A histidine on one of the target's helices is the most distinctive residue of this site, a polar ring in the company of leucines, a methionine and a tyrosine. The target was the SKP1 component POZ domain-containing protein of Blastocystis hominis, possibly a single domain of it, and the binder was a nanobody (VHH). All structures and binding effects here are computed estimates that experiments would have to confirm.

Target sequence: MQPQEGVETIKIISSDNKEFVVEKKIAFMSELIKHLYDVSPETSREIVVPDVSGDILGRVILFCSHHCDNPMPEIEKPLKSNKMEENVDKWDADFIDLEDSVLYQIVTASNYLMIQSLLDLAYP

Starting nanobody: EVQLQASGGGLVQPGGSLRLSCAASGIISDRVLMSWYRQAPGKQREVVATILDEDYEAYQDSVEGRFTISRDMAKNTVYLQMNSLKPEDTAVYFCNAMLFDDRFREYWGQGTQVTVSS

Predicted complex (target, then binder):
């Protein structure tokens, strides 16, 4: 962890002990992390996420990093097409072009971390 | 309709204890983040403690070790046990529910006054 002036980071730790040091604005895509930080900034600089492997957590953080400054557009439901690239931006469509088992784990992680946009994308 | 009713406030001497209760009704969400906030005169409302599914609790540094948040699922009630009270704990206390299934919409209870008088 290497804090610098104007750049505050949060360490997010997966259930298999993979560590991710991310900027606060990226971590705050998770309403859970944002809320815990608001409760106790001093003790919330390291947050353990149970039941989320490092592989899945890394993908979630990638999504958050992509969208923290560029919010994902609201997705119309029900979907207009079974081709996801016709419903959302290409980056988002590529992001969830995954095997069902991995996608389910992203849904579970999004639910735990309270990341509504990722949940909307992954659980159509 | 979600409704939160907070109670248990009062006047207490420093070092004393109080237990706040927040009775919740109308919550049908599978996952709800329950919190206690407080607002002292002339200050912004601040979160004091939070609980998610009895397994996850967090506390503001100034109250950790003195306050305990808990949830009774059978009574659908959230508690804040406040021990070793200090004059700086004097505030109106509010309970809050954030419903995951309702796009994190927040519901607020009415406040209950806690006064710690030296």
């Amino acid at each position: 962890m290497q804090p610098q002036e104007g750049v505050e980071t949060i360490k997010i730790i997966s259930s298999d002990n993979k560590e991710f040091v991310v900027e606060k604005k990226i971590a705050f895509m998770s309403e859970l992390i944002k809320h815990l930080y608001d409760v106790s900034p001093e003790t919330s600089r390291e947050i353990v996420v149970p039941d989320v492997s490092g592989d899945i957590l890394g993908r979630v953080i990638l999504f958050c990093s992509h969208h923290c400054d560029n919010p994902m557009p609201e997705i119309e439901k029900p979907l207009k097409s079974n081709k996801m690239e016709e419903n959302v931006d290409k980056w988002d469509a590529d992001f969830i072009d995954l095997e069902d088992s991995v996608l389910y784990q992203i849904v579970t992680a999004s639910n735990y971390l309270m990341i509504q946009s990722l949940l909307d994308l992954a659980y159509p | 309709e979600v409704q939160l009713q907070a109670s248990g406030g009062g006047l207490v001497q420093p070092g004393g204890s109080l237990r706040l209760s927040c009775a919740a009704s109308g919550i049908i969400s599978d996952r709800v983040l329950m919190s206690w906030y407080r607002q002292a005169p002339g200050k912004q409302r601040e979160v004091v403690a939070t609980i998610l599914d009895e397994d996850y609790e967090a506390y503001q540094d100034s109250v950790e070790g003195r306050f305990t948040i808990s949830r009774d699922m059978a009574k659908n009630t959230v508690y804040l046990q406040m021990n070793s009270l200090k004059p700086e704990d004097t505030a109106v206390y509010f309970c809050n529910a954030m419903l995951f299934d309702d796009r994190f919409r927040e519901y607020w209870g009415q406040g209950t006054q806690v006064t710690v008088s030296s």

Nanobody positions are numbered sequentially along the chain, not by an antibody scheme. Substitutions were always in the binder, and each mutant was built on the running best and compared with it.

## Mutant 1: F100R

The F100R mutation was predicted to boost affinity for the target. The starting design, with phenylalanine at this CDR3 position, had no reliable modelled pose. With arginine, the residue hydrogen-bonded to the backbone of target Y112 and lay against target M114. Arginine probably suited the spot because it combines a stalk that can pack with a tip that donates hydrogen bonds. F100R was carried forward.

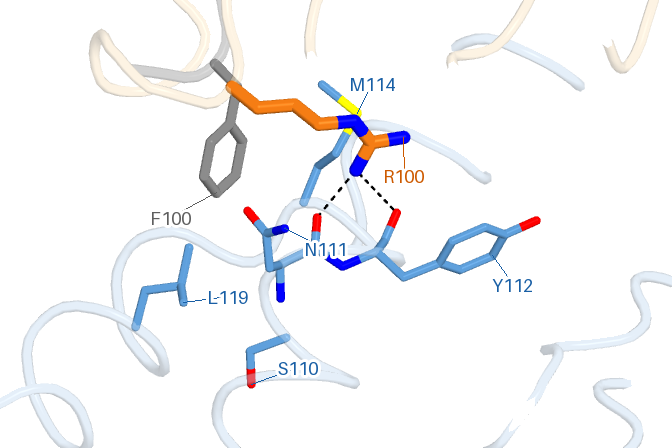
F100R near target N111, Y112 and M114, with the old side chain in gray, the new one in orange and the target's residues in blue. Only one of the repeated predictions is pictured each time, with dashes for its possible hydrogen bonds; the text counts only contacts that most of the models share.

## Mutant 2: D102G

D102G was flagged for a drop in predicted affinity. Neither aspartate nor glycine at this CDR3 position touched the target consistently, but contacts shifted around them. Binder R100 lost its links to target Y112 and M114 and met L119 instead. Binder F104 left target I115 and gained a backbone hydrogen bond to Q116, while binder R31 reached target Y112. Glycine's flexibility may have let the loop settle less favorably. D102 was kept.

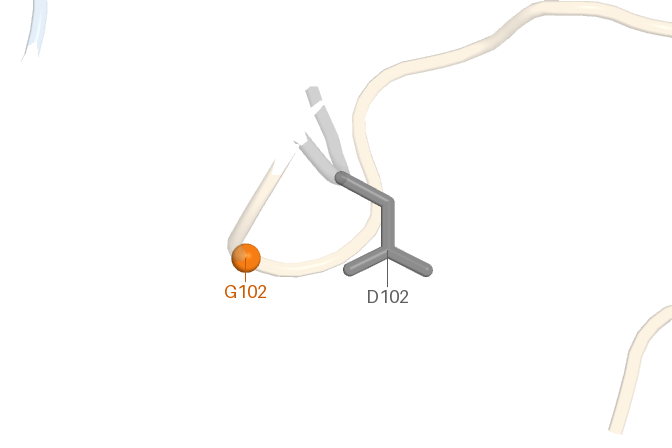
D102G, with the old binder laid onto the new pose and no target residue close enough to draw.

## Mutant 3: L33Y

After L33Y, the binder was predicted to hold the target more tightly than the running best did. Leucine at this CDR1 position had touched only target H35, whereas the larger ring reached L32, H35 and M114. Binder R100 moved from target M114 to N111, and binder F104 lost target I115. Broader coverage of this largely nonpolar patch may have outweighed those losses. L33Y was adopted.

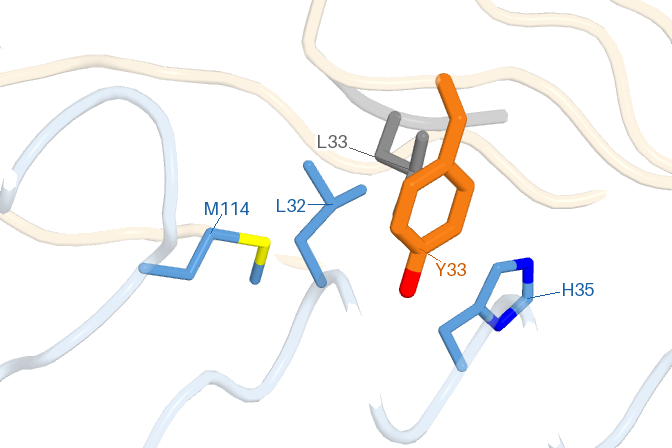
L33Y with target L32, H35 and M114.

## Mutant 4: V32M

The V32M mutation compromised predicted affinity. Valine in CDR1 had rested against target M114, but methionine found no lasting contact, and binder F104 also came away from target L119. In this setting, the longer, more flexible side chain apparently failed to reproduce valine's compact fit. The running best was unchanged.

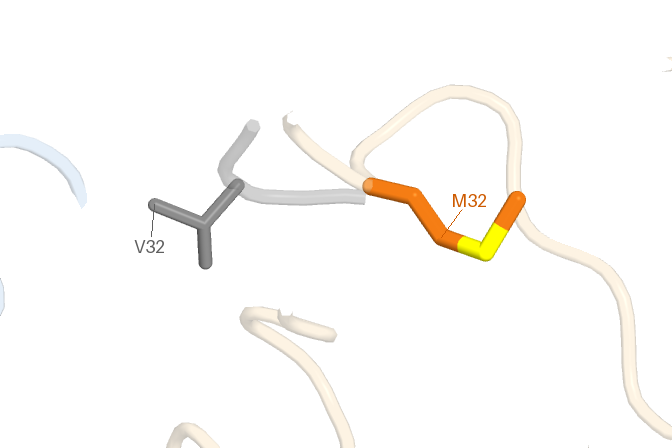
V32M, with the old binder laid onto the new pose and no target residue within drawing range.

## Mutant 5: L52N

For L52N, the affinity prediction came back sharply down. Binder L52 in CDR2 had packed against target L32, and with asparagine the complex no longer had a dependable pose. The two side chains are similar in size, so the likely problem was a polar amide facing a hydrophobic partner. L52 was retained.

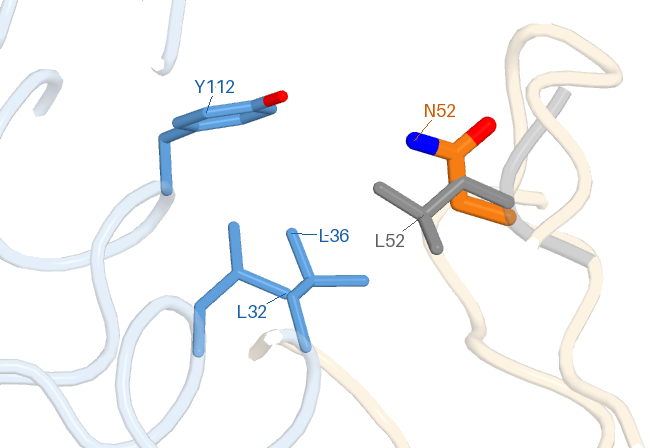
L52N laid onto the earlier design's pose, beside target L32, L36 and Y112.

## Mutant 6: Y33N

With Y33N, the modelled grip on the target was tighter than that of the running best. The tyrosine's packing on target L32, H35 and M114 gave way to a faint touch on M114, and binder R100 stopped packing against target N111. The gains came elsewhere: binder R31 hydrogen-bonded to target N111, and binder E54 both hydrogen-bonded to and packed against target Y112.

Tyrosine had beaten leucine and asparagine now beat tyrosine, so size alone did not explain this position. The small residue may have allowed a seating that brought other side chains to the target. Y33N was carried forward.

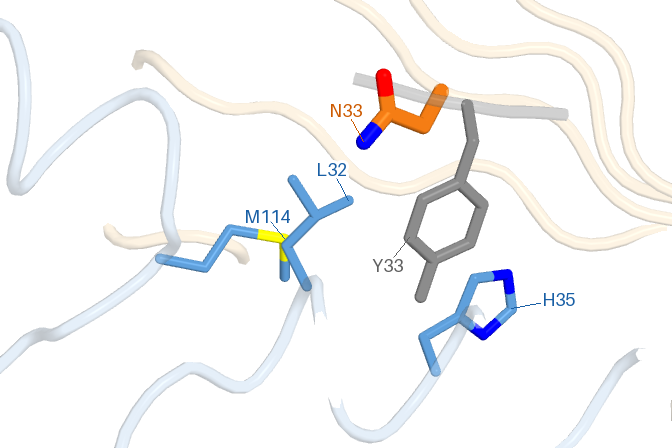
Y33N with target L32, H35 and M114.

## Mutant 7: V32M with N33 in place

The V32M mutation, on this new background, was predicted to compromise affinity severely. This time neither valine nor methionine made steady contact with the target, and the only loss was the packing of binder E54 against target Y112. The contacts did not account for so large a drop. The mutant was set aside.

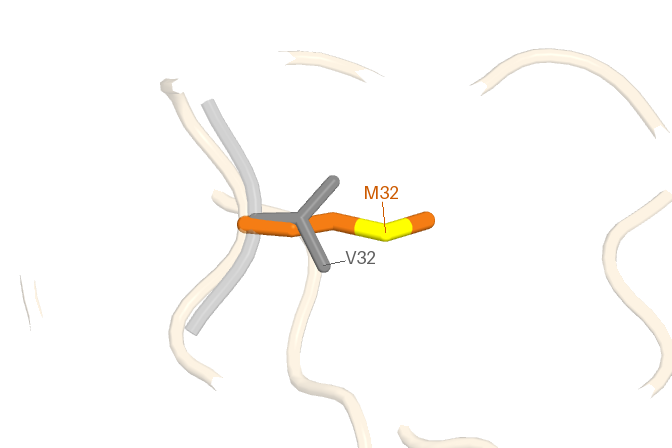
V32M on the N33 background, with no target residue near enough to show.

## Mutant 8: V32M + D53A

V32M + D53A was flagged for a rise in predicted affinity. Neither position, in CDR1 and CDR2 respectively, touched the target consistently before or after. Binder L52 gained packing on target Y112, and binder R100 gained a hydrogen bond to target N111 and packing on M114. Lost were the hydrogen bonds from binder R31 to target N111 and from binder E54 to target Y112, along with binder T50's contact with target V39.

V32M alone had fared much worse on the same background, so D53A made the difference when methionine was present, perhaps by letting the loops rearrange. D53A was never tested alone, which left open whether methionine contributed anything. Both substitutions were kept.

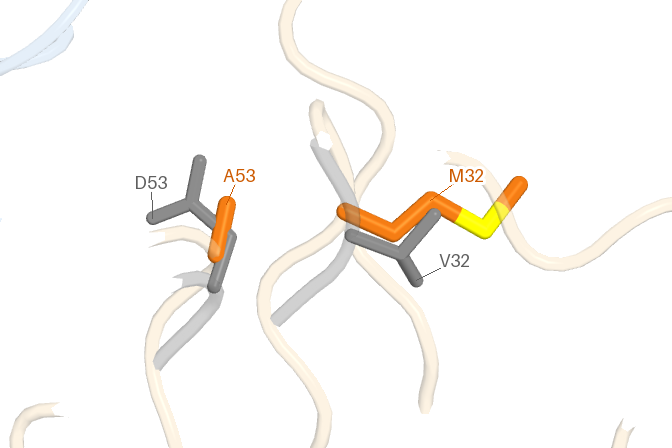
V32M + D53A, with no target residue close enough to draw.

## Mutant 9: D55G + M98R

After D55G + M98R, the binder was expected to hold on far more loosely than the running best did. Position 55 in CDR2 had no steady target contact with either residue. In CDR3, arginine preserved methionine's packing on target M114 and added packing and a hydrogen bond with H35, but binder R100 lost a hydrogen bond to target N111. A charge beside a nonpolar patch or a slacker CDR2 could have been responsible, and the two effects could not be separated. Neither substitution was kept.

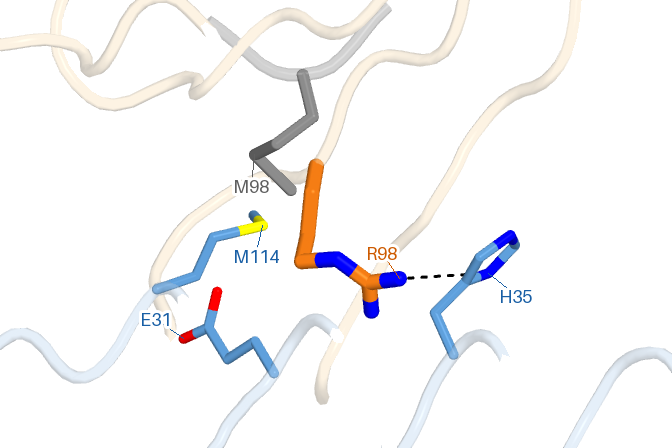
M98R with target E31, H35 and M114.

## Mutant 10: Y56F

The Y56F mutation greatly reduced predicted affinity. Tyrosine in CDR2 had packed against target L36, which phenylalanine only grazed. Over in CDR3, binder D102 lost its backbone hydrogen bond to target Q116, and binder F104 lost contact with target N111. The hydroxyl had no identified bond to the target, so it may have mattered by positioning the ring or its loop. Y56 stayed.

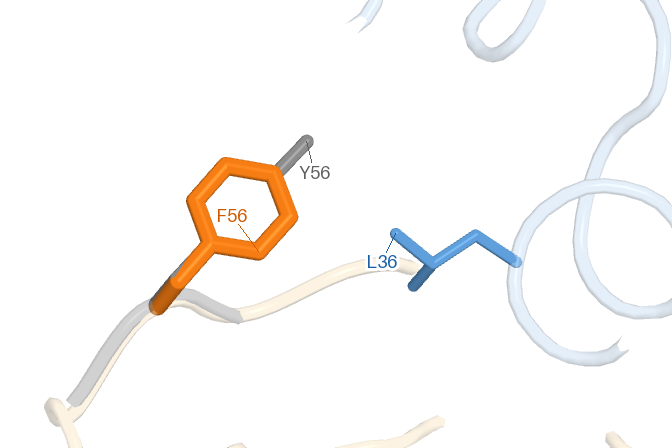
Y56F beside target L36.

## Mutant 11: T50Q

The affinity prediction for T50Q pointed steeply down. Binder T50 in CDR2 had both hydrogen-bonded to and packed against target H35, and the glutamine mutant could not be placed with confidence. Glutamine can also form hydrogen bonds, but it was probably too long for a space that suited threonine's short reach. T50 was retained.

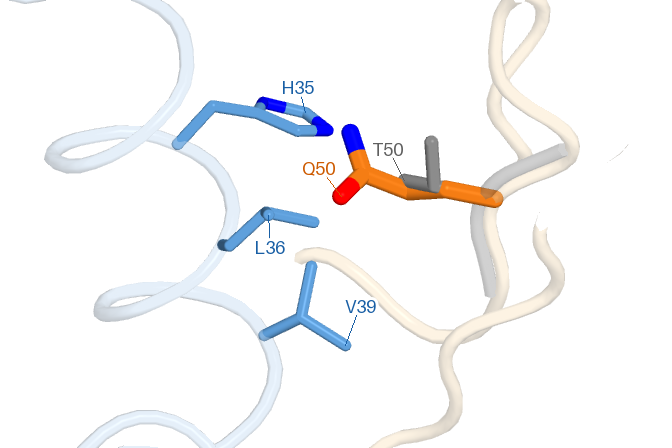
T50Q laid onto the earlier design's pose, near target H35, L36 and V39.

## Mutant 12: N33W + F104A

With N33W + F104A, the modelled hold on the target was much weaker than that of the running best. Asparagine had only brushed target L32 and M114, while tryptophan packed against both, plus E31 and H35. In CDR3, F104 had covered target N111, M114, Q116 and L119 and made a backbone hydrogen bond to Q116; alanine kept none of this.

Binder T50 regained target V39, but binder L52 and E54 left target Y112, and binder R100 lost a backbone hydrogen bond to target N111. Removing the phenyl ring was a plausible cause, though tryptophan's bulk could also have displaced the binder. Both substitutions were dropped.

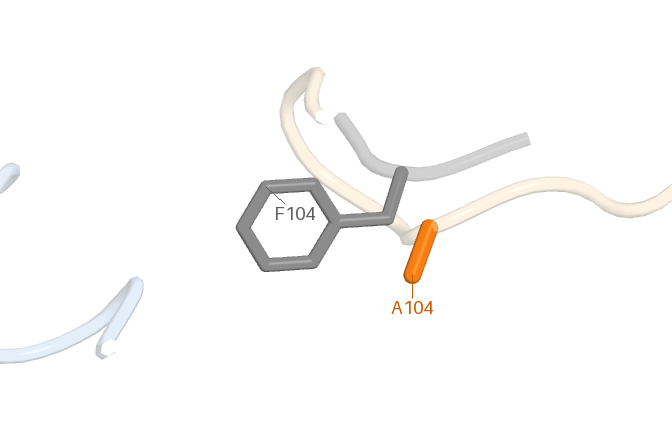
F104A, with the old binder laid onto the new pose and no target residue close enough to show.

## Mutant 13: S35A + R100P

The S35A + R100P mutations were predicted to compromise affinity heavily. Binder S35 in CDR1 had hydrogen-bonded to target H35. Binder R100 had been tied to target N111 by backbone and side-chain hydrogen bonds while packing on Y112 and M114. The mutant gave no reliable pose. Alanine lacks serine's hydroxyl, and proline lacks both arginine's tip and a backbone NH, so either could have done the damage. Neither was adopted.

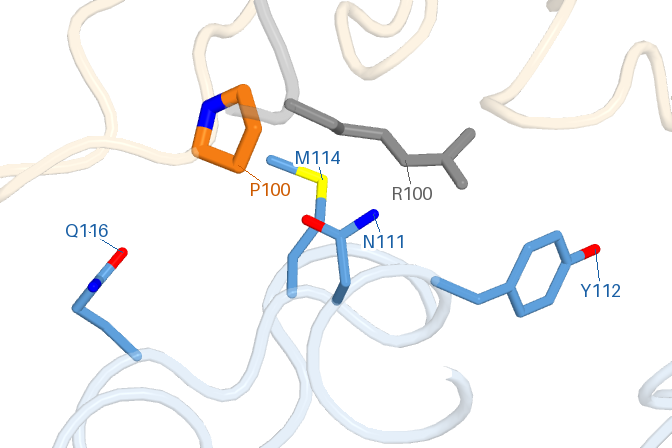
R100P near target N111, Y112, M114 and Q116.

## Mutant 14: D102Q

D102Q registered as essentially flat in predicted affinity. Glutamine preserved aspartate's backbone hydrogen bond to target Q116 and added packing and a hydrogen bond with target Y123. These extra contacts brought no clear benefit, perhaps because they lay at the edge of the site, where water competes. D102 remained.

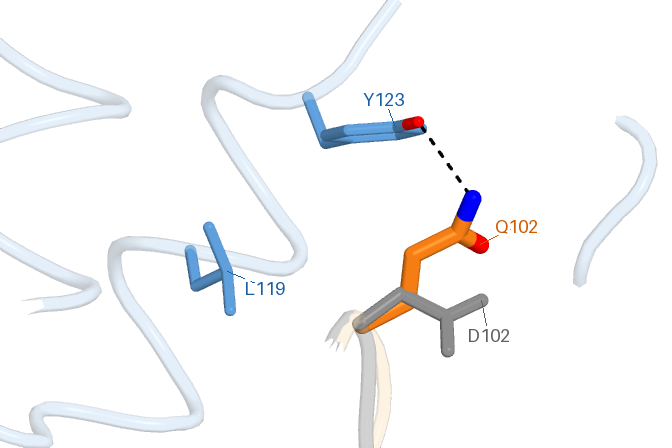
D102Q with target L119 and Y123.

## Mutant 15: D102N

After D102N, the binder was predicted to hold on about as tightly as the running best did. Asparagine also kept the backbone bond to target Q116, and it packed against Y123. Together with the glutamine result and the earlier setback with glycine, this suggested that backbone shape mattered more here than negative charge. The running best stood.

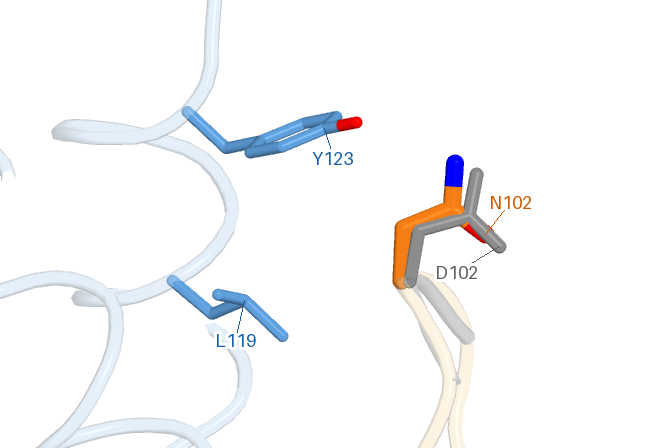
D102N with target L119 and Y123.

## Mutant 16: R100D

The R100D mutation cut predicted affinity sharply. Arginine had hydrogen-bonded to target N111 and packed along Y112 and M114, whereas aspartate left the complex without a trustworthy pose. A short, negative side chain probably could supply neither the reach nor the hydrogen-bond donors. R100 was kept.

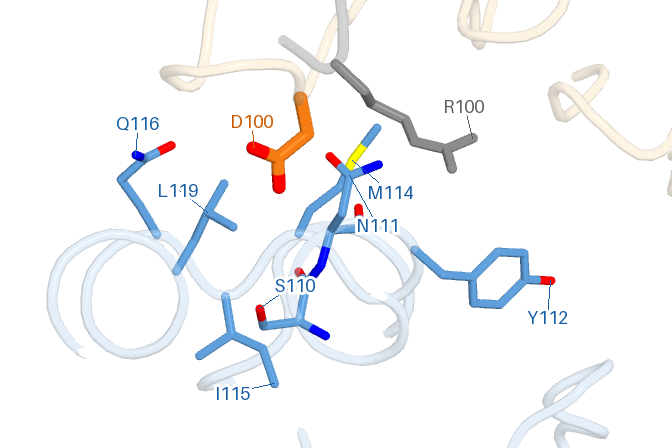
R100D beside target residues including N111, Y112, M114 and Q116.

## The final design and what the target wants

The best design overall was mutant 8, which differed from the start by V32M + L33N + D53A + F100R. Its interface was modelled with confidence, and it was predicted to bind far better than the starting nanobody.

Final nanobody: EVQLQASGGGLVQPGGSLRLSCAASGIISDRMNMSWYRQAPGKQREVVATILAEDYEAYQDSVEGRFTISRDMAKNTVYLQMNSLKPEDTAVYFCNAMLRDDRFREYWGQGTQVTVSS

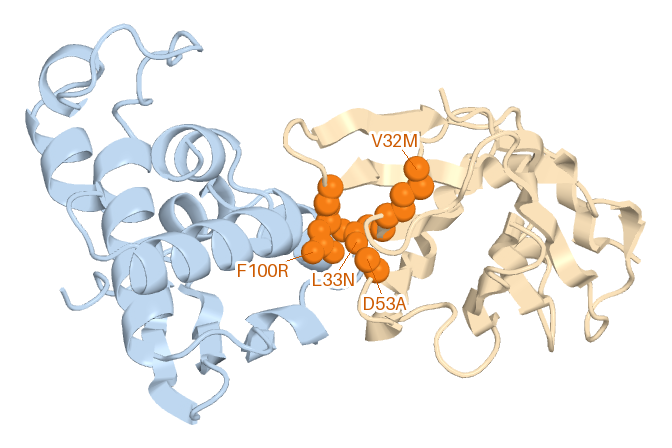
The whole final complex, with the target in pale blue, the binder in pale orange and the side chains that differ from the start as orange spheres.

Along the target helix bearing H35, the predictions favored short hydroxyl side chains facing the histidine, as in binder T50 and S35, although S35 was never changed alone. They favored hydrophobic L52 against target L32 and Y112, and tyrosine at binder position 56 against target L36. Binder E54 also packed on target Y112. In the framework, binder V47 met target D38 and V39, and binder D61 hydrogen-bonded to target S40, but these three binder positions went untested.

Along target N111 to L119, the predictions favored arginine at binder position 100, long enough to pack and able to donate hydrogen bonds. Binder M98 and F104 provided nonpolar cover for target M114, though each was replaced only as part of a pair. Position 102 accepted aspartate, asparagine or glutamine. Small N33 was preferred to tyrosine, and M32 was favorable only alongside A53.

The predictions argued against a polar amide at binder position 52, a longer side chain at 50, loss of the hydroxyl at 56, an acid at 100 and glycine at 102. Extra contacts at a substituted position did not reliably help, so each substitution is best judged by what it does to the whole interface.